# Fitting a helical minibinder to a plant TIR-like protein

How can a small protein cover a greasy surface while accommodating the charges around it? That is the problem at this site on the toll/interleukin-1 receptor-like protein from Prosopis alba. Helices and strands supply aromatic and aliphatic side chains, while neighboring loops carry acidic and basic groups.

Target sequence: MALARPDTGAPGPSSPSTSPKYDVFLSFRGEDVRYGFAAHLCSALDRQGIYTFRDDEHLERGELISDQLRQAIVQSEIAIVVLTENYFSSRWCLEELVTIVDSRDDRGQIVVPVFYGIDPSDVRHQRRSIAAAFEEHEARCSVDTIRRWREASTKISYLRGWVAEIVG

The binder has 83 residues and meets the target with two helices.

Starting binder: KKKKEEEEEEIEEEEEELMIKPIIDYVTYAVKIKRMEKKEEKKLGDDEELKKLLKKLSNAILEEKLEELLEKHEELVKELKKR

Predicted complex (target, then binder):
């Protein structure tokens, strides 16, 4: 894990922090919200002229995020994370989550969680459907990977965000 | 069928007011604050201590805006649950 504290005093080889590629990175499990809430949110962002990266193709492709996707995350001003029950069952989504939380810790990236149909307390303590998702992951993934995913889940649950219990 | 379509439209309108609009309000505000932060950061040259203070100020401004919008959201959620 590359969460070592950055050397803020070194004159680095570059200062690319002044050139973000995206205003918003939108993280979501497409199967849950692709044609509903996430589509409406993305349309609203577009109407406001907000340049949004939306990864619609995050299928189960393994535990690693491509360098291109990682760059899209860290070079966005804001990461909006739509947390649903099925978000936590996707290893790809959990890897995005770790990357987003690390970017917040390392660089102060703005992170906006949206708890869509789930209780932040259940995310925080990995209860109910989230517990079941992690039990399945534990059968297939390393202990270190699971620890990273659980830690990121707990961290994002403590961030303030919108709760969509009323949508249903 | 017609009544079901009206219920879906009402849900979409509540979602827009409860979720989409305030998220958009926050995001547009945050983008503006970050663009201003970058402009001011350039004026500070190599003064890393002032750059850190600028980032703290920007973060505090954004946290205050987020608290404002989320307090309204929480009030609306409570009002809707009383129905």
């Amino acid at each position: 894990m590359a969460l070592a504290r950055p050397d803020t005093g070194a004159p680095g080889p570059s200062s690319p922090s002044t050139s973000p590629k995206y205003d918003v990175f939108l993280s979501f499990r497409g199967e849950d919200v692709r044609y509903g809430f996430a589509a409406h949110l993305c349309s609203a962002l577009d109407r406001q002229g907000i340049y949004t990266f939306r990864d619609d193709e995050h299928l189960e492709r393994g535990e690693l995020i491509s360098d291109q996707l990682r760059q899209a995350i860290v070079q966005s001003e804001i990461a909006i994370v739509v947390l649903t029950e099925n978000y936590f069952s996707s290893r790809w989504c959990l890897e995005e989550l770790v990357t987003i939380v690390d970017s917040r810790d390392d660089r102060g990236q703005i992170v906006v969680p949206v708890f869509y149909g789930i209780d932040p307390s259940d995310v925080r303590h990995q209860r109910r459907s989230i517990a079941a998702a992690f039990e399945e992951h534990e059968a297939r993934c390393s202990v270190d990977t699971i620890r990273r995913w659980r830690e990121a889940s707990t961290k994002i649950s403590y961030l303030r965000g919108w709760v969509a219990e009323i949508v249903g | 069928k017609k009544k079901k379509e009206e219920e879906e439209e009402e849900i979409e309108e509540e979602e827009e007011e409860l979720m989409i609009k305030p998220i958009i309000d926050y995001v547009t505000y945050a983008v503006k604050i970050k663009r201003m932060e970058k402009k001011e950061e350039k004026k500070l040259g190599d003064d890393e201590e002032l750059k850190k203070l600028l980032k703290k100020l920007s973060n505090a401004i954004l946290e205050e805006k987020l608290e404002e919008l989320l307090e309204k959201h929480e009030e609306l959620v409570k009002e809707l649950k009383k129905r």

Every structure and binding outcome here comes from computation, with nothing measured in the laboratory. Edits always refer to the binder. Each variant is compared with the baseline, the best design up to that point.

## V31E/L62F

What follows from an acid in the first helix and an aromatic ring in the second?

The variant is predicted to diminish binding sharply. Binder V31 rests against target D23, so glutamate puts like charges together, and the salt bridge from binder R35 to D23 disappears. Repulsion is a likely cause, although F62, still touching target I110, may contribute. The starting design remains the baseline.

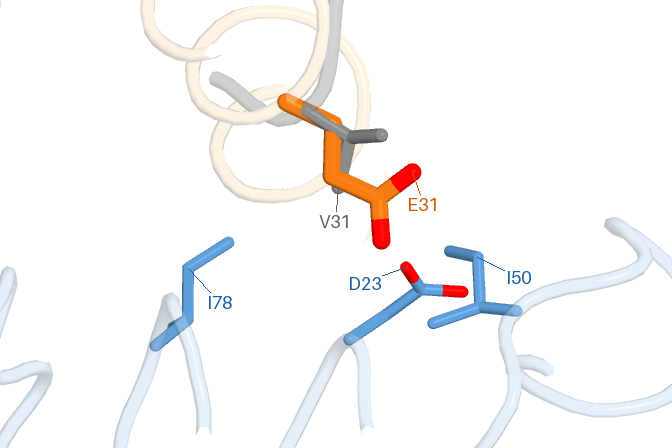
V31E beside target D23, I50 and I78, with the old side chain gray, the new one orange and target residues blue. Throughout, dashed lines are the polar contacts of just the one model drawn; a bond that most other predictions lack is treated as absent in the text.

## E15A/E63R/L70Y

How does the binder fare with two fewer glutamates and a tyrosine?

These edits are predicted to diminish binding and are dropped. Alanine gives up E15's contact with target F37 and its hydrogen bond to Y116. In the second helix, L70 lies across target R160, G161 and W162, whereas tyrosine misses G161, perhaps because a rigid ring follows that backbone poorly. Position 63 makes no lasting contact either way.

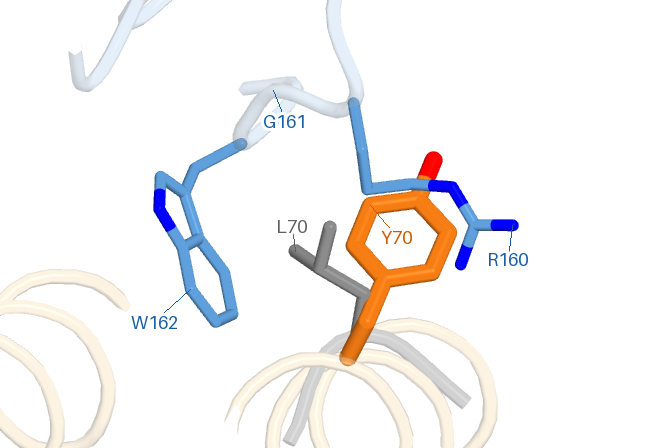
L70Y with target R160, G161 and W162.

## E12N/E14P/V27I

What if the first helix gains an amide, a proline and a slightly longer branch?

Predicted binding is essentially unchanged, so the baseline stays. Binder I27 extends valine's contacts with target I50 and I78 to L45 and I80. Meanwhile, N12 loses target H40, binder E15 loses its hydrogen bond, and P14 stays clear of the interface. Gains and losses may cancel, or all may be minor.

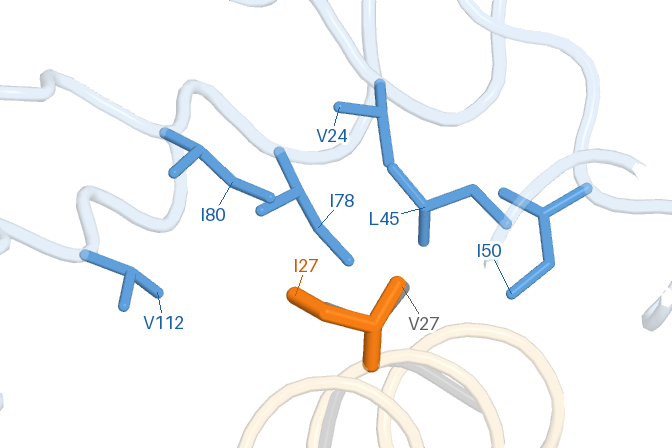
V27I among target V24, L45, I50, I78, I80 and V112.

## M19Y/L80Q

Does it matter if methionine becomes aromatic and a leucine turns polar?

The pair is predicted to leave binding about level and is not kept. Flexible M19, in the first helix, reaches target F37, W162, V163 and A164. Tyrosine retains only F37 and A164, a loss that seems tolerable. Neither residue at binder position 80 engages the target.

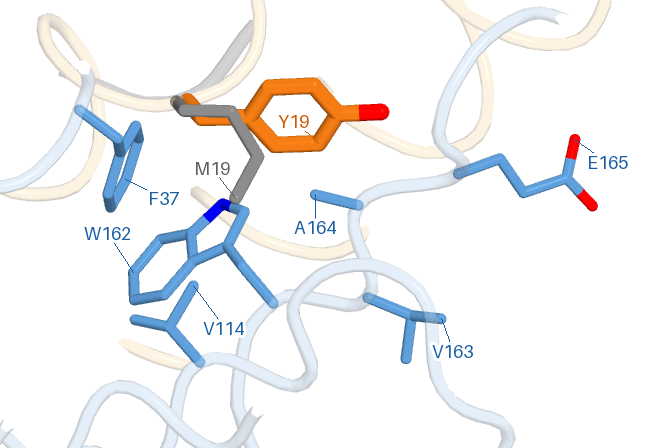
M19Y with target F37, V114 and W162 through E165.

## I23T/R35L

What happens when a nonpolar residue turns polar and a charged one turns nonpolar?

A large drop in binding is predicted, and both edits are discarded. Binder I23 sits against target W162 in the middle of the nonpolar surface. Threonine touches target L41 and hydrogen-bonds to W162, but offers less hydrocarbon and may be costly to strip of water. L35 also forfeits the salt bridge to target D23, so either edit could be responsible.

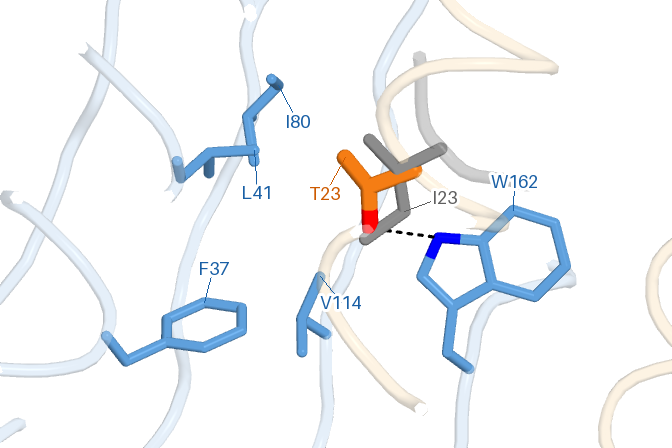
I23T among target F37, L41, I80, V114 and W162.

## I24V/H73T

What comes of a smaller side chain in each helix?

This variant is predicted to boost binding and becomes the baseline. Binder V24 keeps isoleucine's contacts with target A44, L45 and Q48. T73 stays against target W162 and hydrogen-bonds to it, replacing histidine's bond to the V163 backbone. Binder E16 also takes over from E15 in bonding to target Y116. Compact side chains may let the helices seat better, but neither edit can be credited alone.

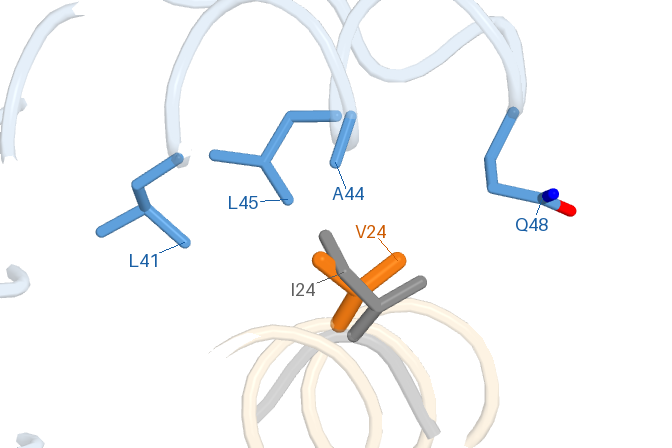
I24V beside target L41, A44, L45 and Q48.

## E16V/I23W

How does the first helix respond to more hydrophobic character?

The edits are predicted to diminish binding greatly and are set aside. Binder V16 touches target H40 but cannot make glutamate's hydrogen bond to Y116. W23 keeps target W162 and trades L41 for V112 and G161. The whole binder shifts, with P22, V24 and Y26 each losing a contact, which suggests that the indole is hard to accommodate.

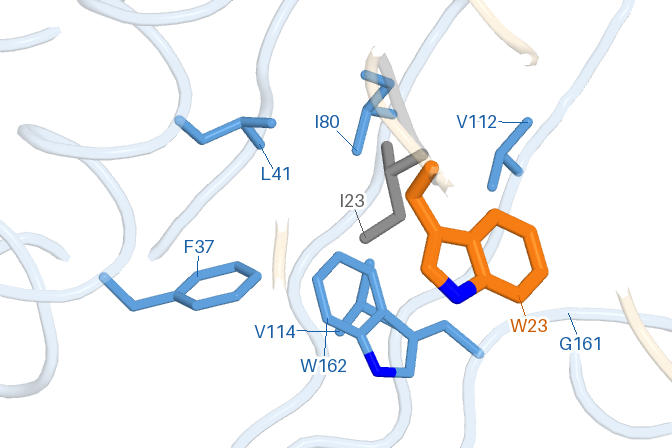
I23W with target F37, L41, I80, V112, V114, G161 and W162.

## E67Y/T73W/K81N

What if the second helix takes two rings and an amide?

Together they are predicted to diminish binding, so the baseline holds. Binder Y67 still touches target R160 but loses the salt bridge. N81 exchanges a salt bridge with target E165 for backbone hydrogen bonds to E165 and V167. W73 spreads over target W162, V163 and A164, bonding to the V163 backbone in place of W162. The broader contact apparently does not repay the lost pairings.

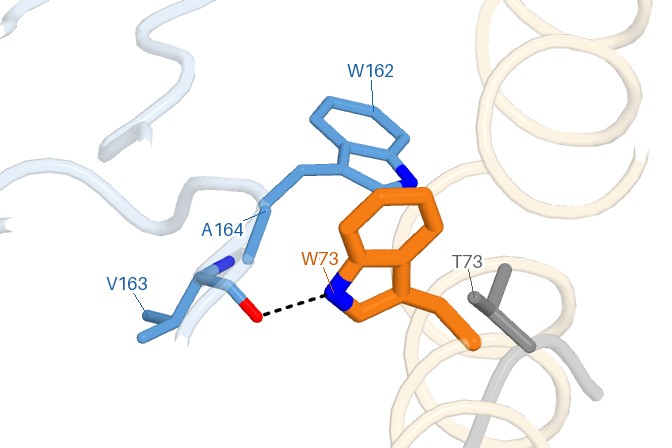
T73W against target W162, V163 and A164.

## E12R/P22H/K38R

What do two arginines and a histidine do in the first helix?

The combination is predicted to boost binding and is carried forward as the baseline. Binder R38 preserves lysine's salt bridge to target E77 and adds contact with P20. H22 meets target W162 as proline does, and removing a mid-helix proline may steady the backbone. R12 only grazes target V167, which E12 contacts more fully. Binder M19 regains target F37 and binder L69 reaches W162, but the edits' separate shares are unknown.

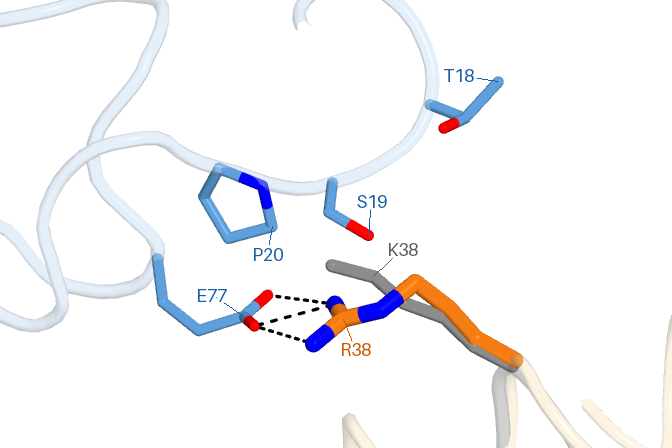
K38R near target T18, S19, P20 and E77.

## I23W/R38K

How does tryptophan at 23 fare alongside a return to lysine at 38?

The variant is predicted to diminish binding severely and is dropped. W23 reaches target I80, V112, V114 and W162 but loses L41. Binder V27 parts from target I78, and binder T73 loses its hydrogen bond. K38 keeps the bridge to target E77 while releasing P20. Both tryptophan variants fare badly, pointing to excess bulk at 23, though neither isolates it.

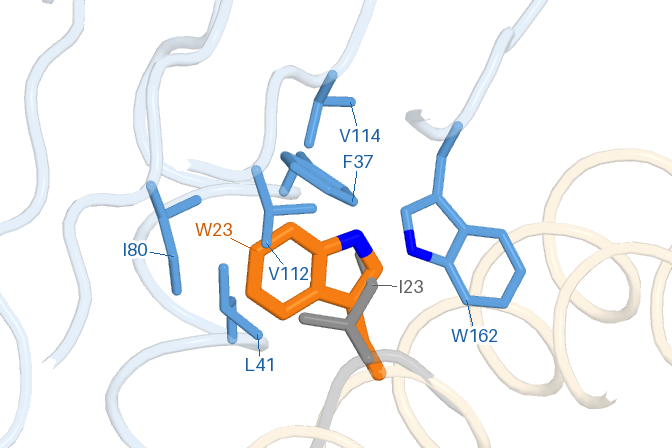
I23W surrounded by target F37, L41, I80, V112, V114 and W162.

## E15R/V27A

What results from reversing one charge and trimming a valine?

Little change in binding is predicted, and the baseline stands. Binder E15 has no steady partner at this stage, while arginine forms a salt bridge with target E165. A27 only brushes target V24, L45 and I78, where valine sits firmly against L45, I50 and I78. The bridge may offset that loss, or position 27 may simply be forgiving.

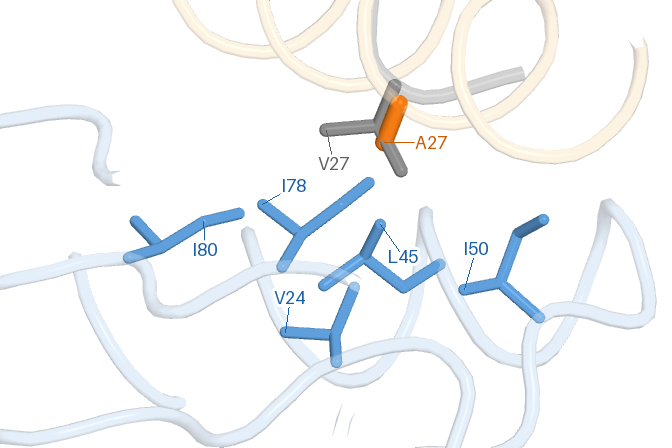
V27A with target V24, L45, I50, I78 and I80.

## E15R/E16D

What if the same arginine comes with a shorter neighboring acid?

Binding is again predicted to hold steady, and neither edit is retained. Binder D16 preserves glutamate's contacts with target F37 and Y116, including the hydrogen bond, so either acid appears to serve. R15 now touches target A164 and bonds to the E165 backbone, without evident benefit.

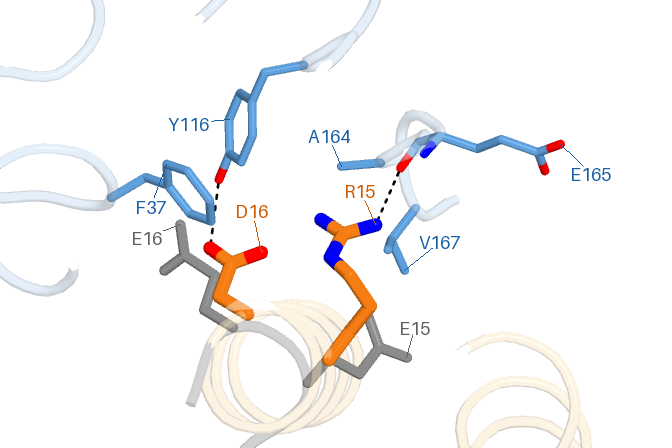
E15R/E16D near target F37, Y116, A164, E165 and V167.

## V31I/K34A/L70F

How do two larger nonpolar residues and a shortened lysine work together?

They are predicted to diminish binding and are left behind. Binder I31 adds target I50 to its contact with D23, but A34 keeps only target E77, losing I110. F70 holds target R160 while losing both G161 and W162. This echoes tyrosine and suggests that rings suit position 70 poorly, although the shortened lysine may also matter.

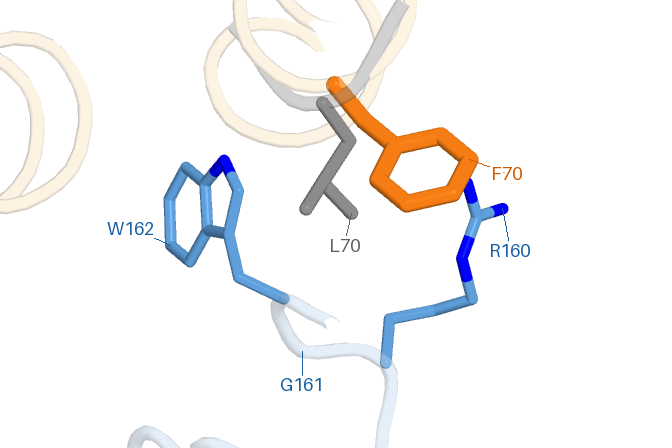
L70F beside target R160, G161 and W162.

## E16R/A30V/T73A

What happens when a charge flips, one alanine grows and another is introduced?

This set is predicted to diminish binding, leaving the baseline in place. Binder R16 still touches target Y116 but loses the hydrogen bond and the F37 contact. A73 has no hydroxyl to bond with target W162 and scarcely reaches it. V30 meets target I78 and I110 more fully than alanine, apparently too little to compensate.

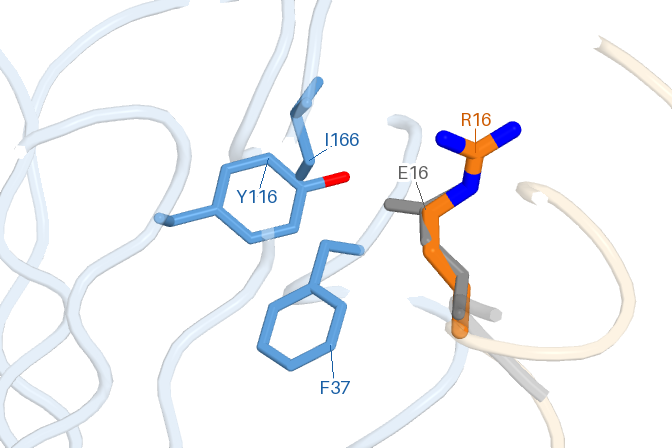
E16R with target F37, Y116 and I166.

## H22N/V24A/L66V

What is the effect of shrinking three side chains at once?

The predicted effect is to diminish binding, so none is kept. Binder N22 nearly loses touch with target W162, and A24 retains target A44 without L45 or Q48. V66 keeps leucine's partners, target R160 and W162. Binder D25 and T28 gain hydrogen bonds to Q48, but these seem a poor substitute for the lost packing.

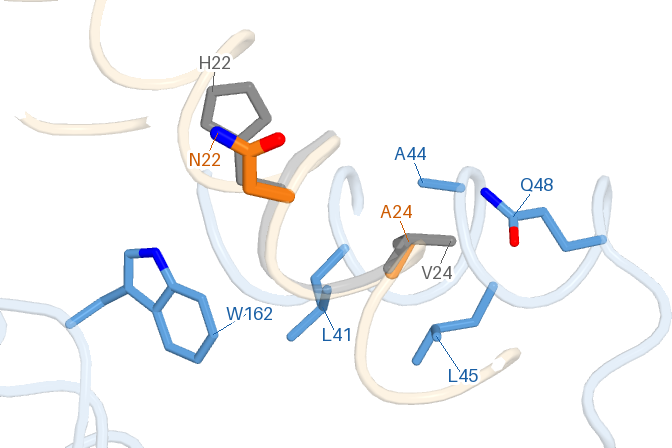
H22N/V24A with target L41, A44, L45, Q48 and W162.

## E16D/V31L/L70I

How much do three chemically conservative edits matter?

They are predicted to leave binding much as it is, and the baseline continues. Binder D16 maintains the bond to target Y116, and I70 preserves contact with target R160, G161 and W162, unlike either ring. L31 reaches beyond target D23 to I50, E77 and I78, yet the wider contact brings no apparent gain.

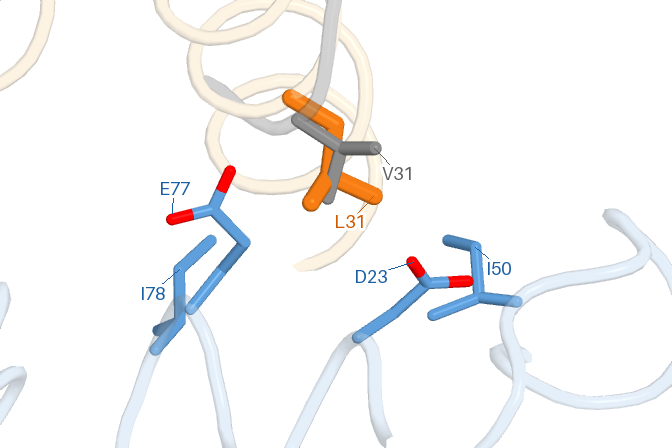
V31L among target D23, I50, E77 and I78.

## V27A/V31L/D46G

What if bulk moves along the first helix while a loop gains glycine?

No appreciable change in binding is predicted, and the edits are not adopted. Binder A27 makes only faint contact with target L45, I50 and I78, while L31 again covers D23, I50, E77 and I78, possibly compensating. Loop position 46 stays off the interface with either residue.

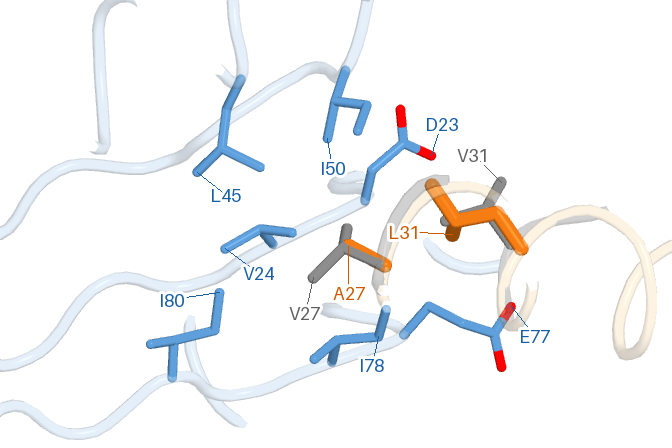
V27A/V31L with target D23, V24, L45, I50, E77, I78 and I80.

## Which design comes out ahead?

The best design carries E12R/P22H/I24V/K38R/H73T. It is predicted to bind better than the start, with a confidently modelled interface.

Final binder: KKKKEEEEEEIREEEEELMIKHIVDYVTYAVKIKRMERKEEKKLGDDEELKKLLKKLSNAILEEKLEELLEKTEELVKELKKR

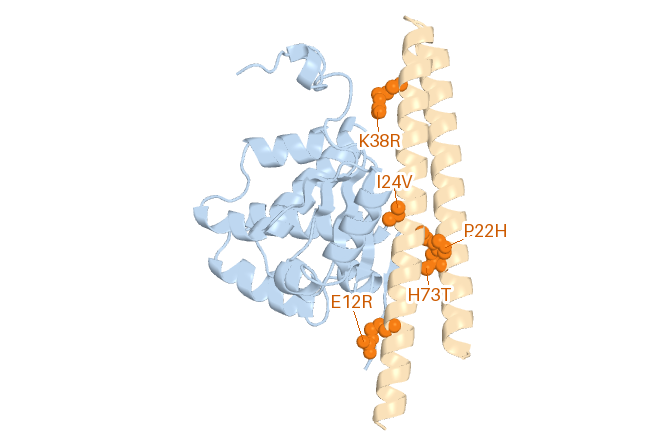
The final complex, with the target pale blue, the binder pale orange and side chains that differ from the start as orange spheres.

## What does this target want from a binder?

The predictions favor a closely fitted nonpolar center. Target W162 is the hub, surrounded by binder M19, H22, I23, L66, L69, L70 and T73. Binder I20 and V24 cover the target's helical surface from F37 to Q48, and Y26 meets target V112. The favored choices are isoleucine at 23, valine at 24, leucine or isoleucine at 70, and threonine with its hydrogen bond at 73. Position 27 tolerates alanine through isoleucine in the combinations tried.

Around that center, the predictions favor complementary polar groups: an acid at binder 16 for target Y116, R35 for target D23, R38 for target E77, E67 for target R160 and K81 for target E165. Binder K34 supplies a long side chain that reaches target I110.

They disfavor an acid at 31, threonine or tryptophan at 23, rings at 70, and alanine at 24 or 73. Because every variant combines edits, these preferences are inferences, but they consistently favor suitable size and charge over simply touching more of the target.